A phenylalanine on a loop of the target, ringed by side chains from two binder helices, is the landmark of this site. The target is a probable redox protein of the C_GCAxxG_C_C family from Eubacterium, and its partner is a 74-residue minibinder.

Target sequence: MENQVKEALQYYAKGYTCAQAVMCAYADEMDIDKTIFYKMAEGFGGGCGGMQEICGAVSAAFAIISFHYSDGNLDDGKSMRKTYAKIREAAGLFKEEFGSIVCKEVLDGNKPQAFKCGKKVRVAAEIVDRIITNNQLN

Starting binder sequence: GLSPLEQLKVMYKNVEKVPDKGWMKLFMDVVVIAIMNEDPDIKKQSLKVLRKMKKTFPNHAERVQRFIEYVKAN

Structures and outcomes here are computed rather than measured, with each mutation's effect inferred from a predicted complex.

That landmark, target Phe115, meets binder Phe27 from helix 2 and Arg63, Arg66, Phe67 and Tyr70 from helix 4. Binder helix 2 also lies along the target helix bearing Leu9, Gln10, Ala13 and Lys14. Each binder mutant is compared with the parent sequence, meaning the best design so far.

The mutant p.Met28Gln/p.Arg66Asp scores far above the starting design. In helix 2, Met28 rests against target Gln10 and Lys14, whereas Gln28 gives up Lys14 and adds a hydrogen bond to the Gln10 backbone. In helix 4, Asp66 touches target Ala114 and Phe115 as the arginine does, but its negative charge may better suit this lysine-rich region. Either mutation could be responsible, and both enter the parent sequence.

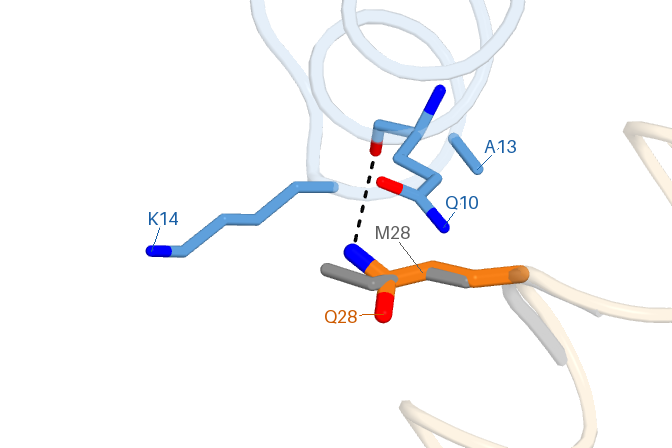
Binder p.Met28Gln with target Gln10, Ala13 and Lys14, showing the old side chain in gray, the new one in orange and target residues in blue. Dashes in these pictures mark polar contacts in a single prediction; some don't hold up in repeat predictions, and the text doesn't count them.

With p.Phe27Tyr/p.Glu38Lys, predicted affinity decreases sharply. Tyr27 keeps the contacts with target Ala13 and Phe115. In the binder loop, however, Glu38 forms salt bridges with target Lys119 and Arg122, and Lys38 replaces them with a positive charge near Lys119. Repulsion is a plausible cause, though the new hydroxyl at position 27 may share the blame.

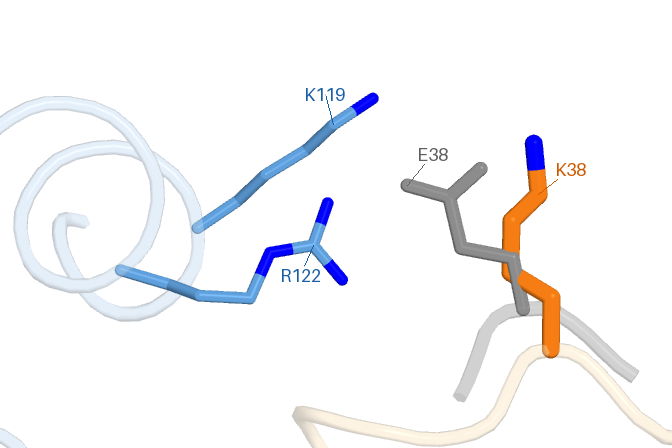
Binder p.Glu38Lys beside target Lys119 and Arg122.

The single mutation p.Glu38Trp is predicted to be deleterious. Tryptophan only grazes target Lys119 and cannot form the glutamate's salt bridges. Since nothing else is mutated, this suggests that charge pairing is worth more here than a large hydrophobic surface.

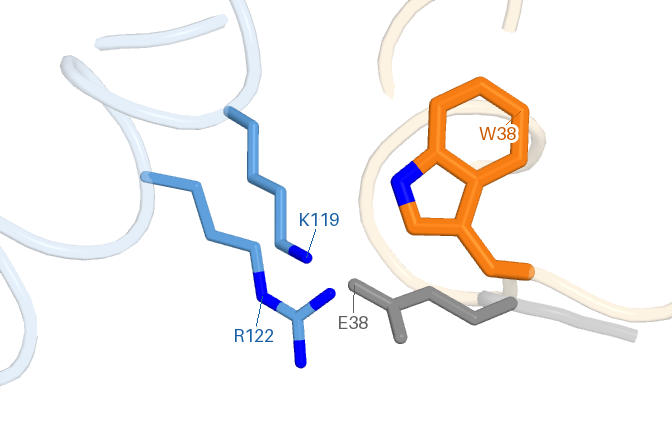
Binder p.Glu38Trp near target Lys119 and Arg122.

In helix 4, p.Phe67Tyr scores far below the parent sequence. Both rings lie against target Phe115, so the contacts do not explain the drop. One possibility is that the added hydroxyl is poorly accommodated in a nonpolar cluster.

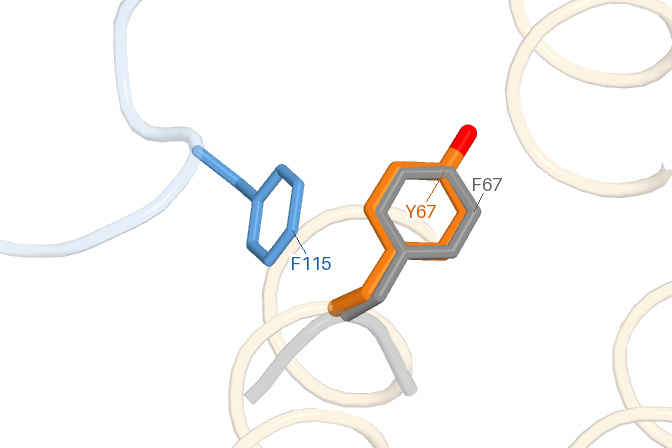
Binder p.Phe67Tyr next to target Phe115.

The pair p.Gln28Glu/p.Glu69Asp is predicted to be neutral. Glu28 loses the backbone hydrogen bond to target Gln10 but touches both Gln10 and Lys14. In helix 4, Asp69 reaches target Pro112, where Glu69 has no lasting partner. Gains and losses may cancel, and neither mutation is carried forward.

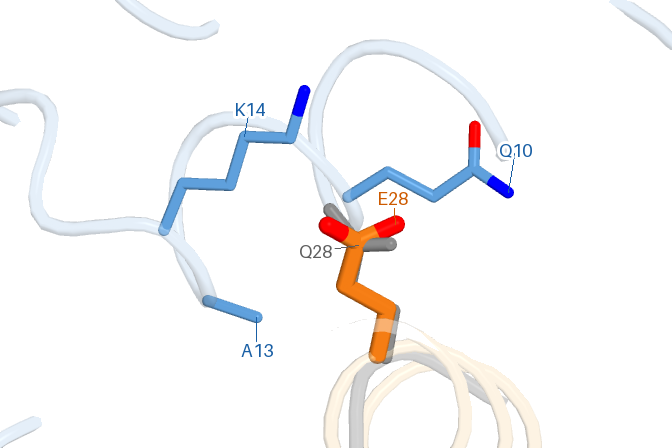
Binder p.Gln28Glu with target Gln10, Ala13 and Lys14.

For p.Val31Glu, predicted affinity decreases steeply. Val31 sits in helix 2 against target Ala13, while the mutant cannot be placed reliably on the target. Burying a carboxylate means stripping away its water, and an alanine methyl group offers no compensation, which probably accounts for the result.

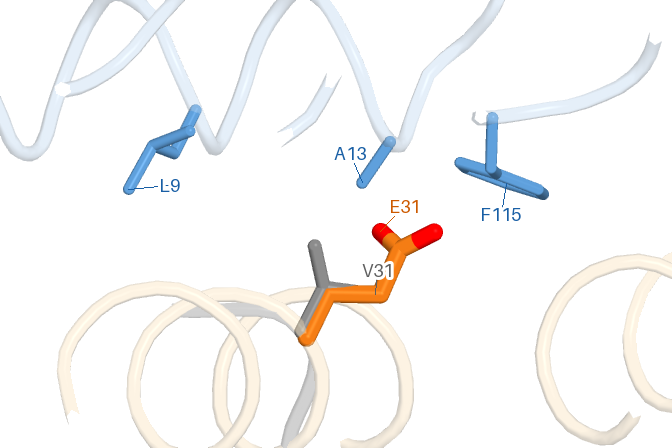
Binder p.Val31Glu, overlaid on the parent's pose, with target Leu9, Ala13 and Phe115.

The helix 2 mutant p.Met24Asp/p.Met36Ala scores below the parent sequence. Asp24 loses the methionine's contact with target Lys14, despite their opposite charges. Met36 spans target Val5, Leu9 and Arg122, whereas Ala36 touches only Met1. Both mutations remove nonpolar surface, a likely cost that cannot be divided between them.

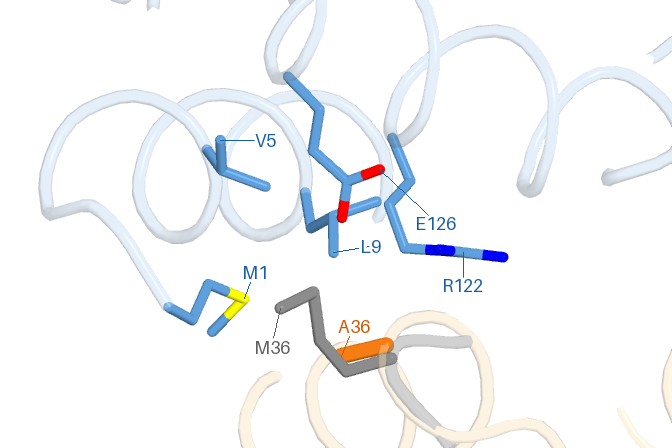
Binder p.Met36Ala with target Met1, Val5, Leu9, Arg122 and Glu126.

The combination p.Val32Tyr/p.Phe67Met is predicted to be strongly deleterious. In the parent sequence, Val32 of helix 2 meets target Lys6 and Phe67 meets target Phe115, but the mutant yields no dependable arrangement. Tyrosine may crowd the facing helix, methionine may be a poor substitute for a flat ring, or both.

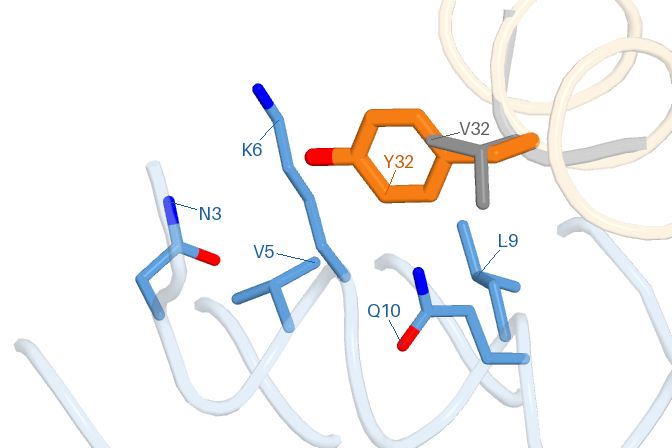
Binder p.Val32Tyr, superimposed on the parent's pose, near target Val5, Lys6, Leu9 and Gln10.

Introducing p.Gln28Trp/p.Glu38Lys greatly decreases predicted affinity. The binder's position becomes uncertain, so new contacts cannot be read. The mutant lacks both the amide that bonds to target Gln10 and the acid that pairs with Lys119 and Arg122. Both mutants carrying Lys38 so far fare badly, although neither isolates it.

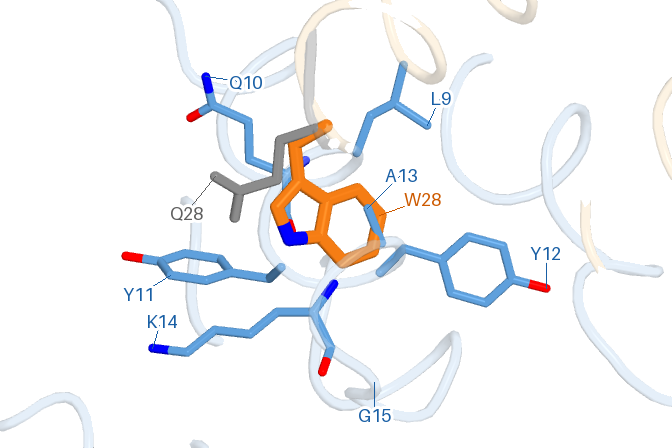
Binder p.Gln28Trp, laid over the parent's pose, with target residues Leu9 through Gly15.

On its own, p.Met24Tyr scores far below the parent sequence. Tyr24 fails to maintain the methionine's contact with target Lys14, and nearby binder Phe27 loses touch with target Ala13. Together with the Asp24 mutant, this suggests that a flexible nonpolar chain fits well along the lysine's hydrocarbon stem.

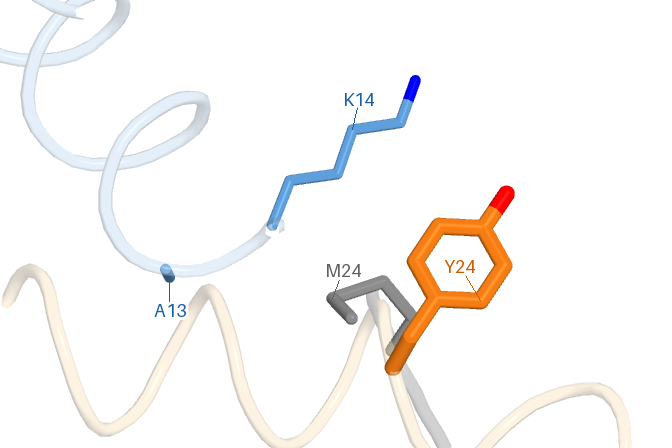
Binder p.Met24Tyr beside target Ala13 and Lys14.

With p.Lys9Arg/p.Glu38Asp, predicted affinity is essentially unchanged. Binder position 9, in helix 1, makes no persistent target contact as either residue. The shorter Asp38 keeps the salt bridge to target Arg122 and loses the one to Lys119, but it also avoids the like charge of target Glu97. Either acid appears serviceable, and the parent sequence stays as it is.

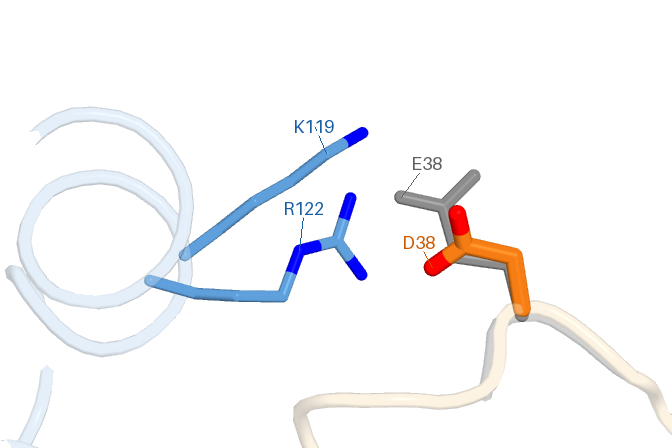
Binder p.Glu38Asp with target Lys119 and Arg122.

The mutation p.Phe27Met is predicted to be highly deleterious. Phe27 bridges target Ala13 and Phe115, linking the helix and loop of the site, and with methionine the binder finds no convincing placement. Hydrophobicity alone seems insufficient, so the ring's shape and rigidity probably matter.

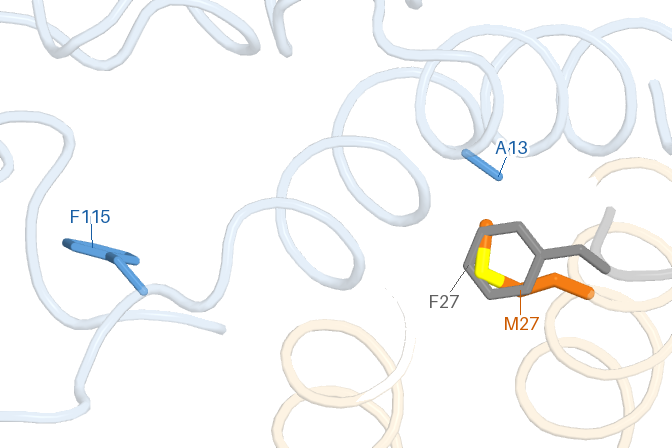
Binder p.Phe27Met with target Ala13 and Phe115.

The mutant p.Val31Arg/p.Phe67Ile scores far below the parent sequence. The original residues touch target Ala13 and Phe115, respectively, but the new complex is too uncertain to interpret. As in earlier mutants, a charge at position 31 or the loss of phenylalanine at 67 could be the cause.

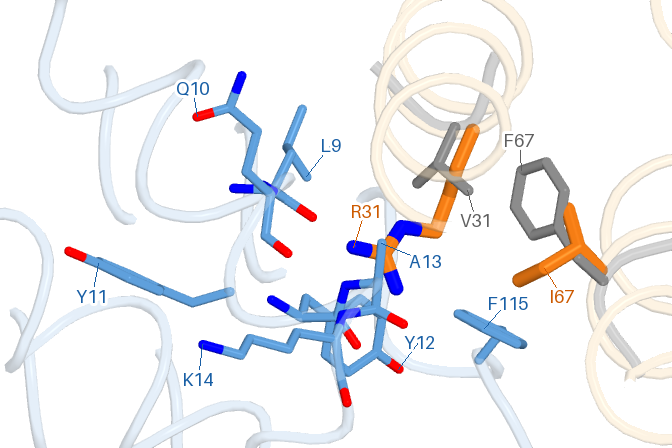
Binder p.Val31Arg/p.Phe67Ile, overlaid on the parent's pose, with target Leu9 through Lys14 and Phe115.

Predicted affinity decreases with p.Met36Glu. Glutamate still reaches target Leu9 and Arg122, but it loses Val5 and forms no salt bridge with the arginine. A nearby opposite charge does not guarantee a pairing, and this patch seems to prefer a long nonpolar chain, consistent with the Ala36 mutant.

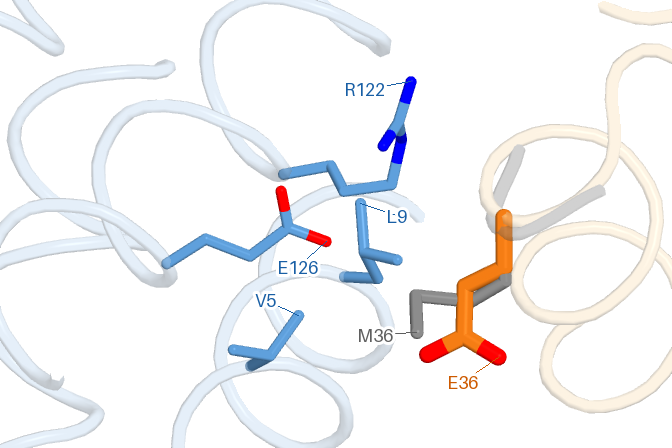
Binder p.Met36Glu among target Val5, Leu9, Arg122 and Glu126.

The charge reversal p.Asp66Lys is predicted to be deleterious. Lys66 retains the contact with target Phe115 but loses Ala114, and binder Tyr70 parts from target Gly118. The result supports the idea that an acid suits this position better than a base, perhaps because the target carries positive residues such as Lys116 and Lys119.

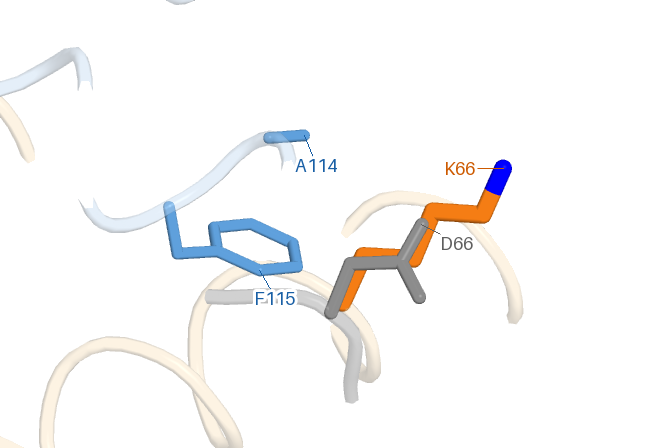
Binder p.Asp66Lys next to target Ala114 and Phe115.

For p.Glu38Val/p.Phe67Trp, the predicted decrease in affinity is large. No trustworthy complex emerges. Valine cannot form the salt bridges to target Lys119 and Arg122, and tryptophan may be too bulky for the space beside target Phe115, but their effects cannot be separated.

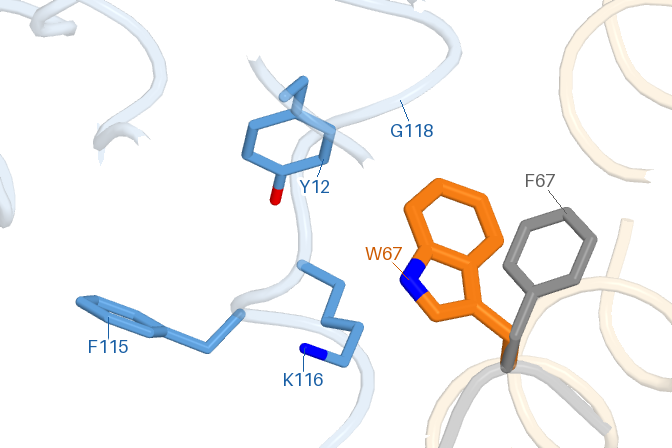
Binder p.Phe67Trp, superimposed on the parent's pose, with target Tyr12, Phe115, Lys116 and Gly118.

In helix 2, p.Ile35Phe is predicted to be beneficial. Like isoleucine, Phe35 touches target Leu9 and Gly118 and hydrogen-bonds through its backbone to Arg122, but it trades packing against Arg122 for contact with Phe115. Binder Val32 also gains target Leu9, while binder Tyr70 loses its Gly118 contact and its hydrogen bond to the Lys119 backbone. A fuller aromatic cluster plausibly outweighs those losses, and the mutation is kept.

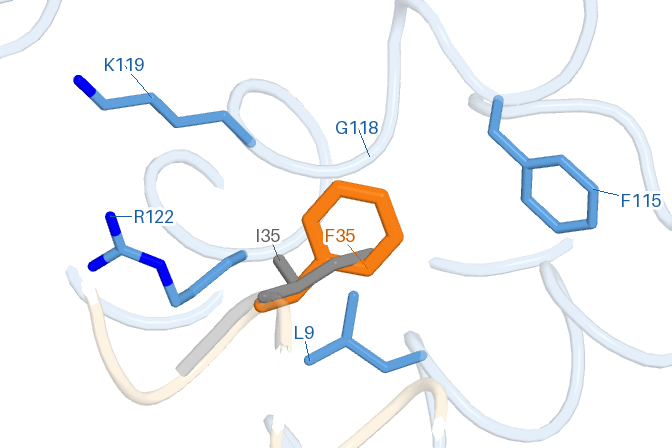
Binder p.Ile35Phe with target Leu9, Phe115, Gly118, Lys119 and Arg122.

The best design overall is p.Met28Gln/p.Ile35Phe/p.Arg66Asp, which scores far above the starting sequence and has a confidently predicted interface.

Final binder sequence: GLSPLEQLKVMYKNVEKVPDKGWMKLFQDVVVIAFMNEDPDIKKQSLKVLRKMKKTFPNHAERVQDFIEYVKAN

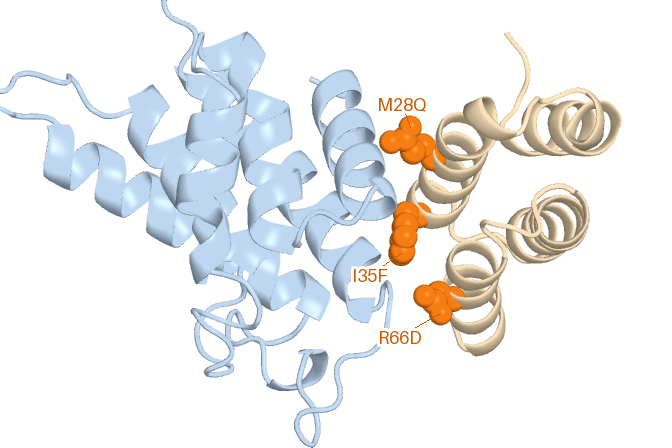
The whole final complex, with the target in pale blue, the binder in pale orange and the side chains that differ from the start as orange spheres.

Against this target, the predictions favor a binder that surrounds Phe115 with phenylalanines at positions 27, 35 and 67, alongside its own Arg63 and Tyr70. Along the target helix they favor nonpolar binder residues: a small valine at 31 against Ala13, and flexible methionines at 24 against Lys14 and at 36 against Val5 and Leu9. Among the binder's polar positions, they favor an acid at 38 facing target Arg122, aspartate over lysine at 66, and glutamine, or possibly glutamate, at 28 beside target Gln10.

They argue against charge at binder position 31, glutamate at 36, tyrosine at 24 and loss of the acid at 38. Around target Phe115, even mild substitutions such as methionine at 27 or tyrosine at 67 are predicted to be costly.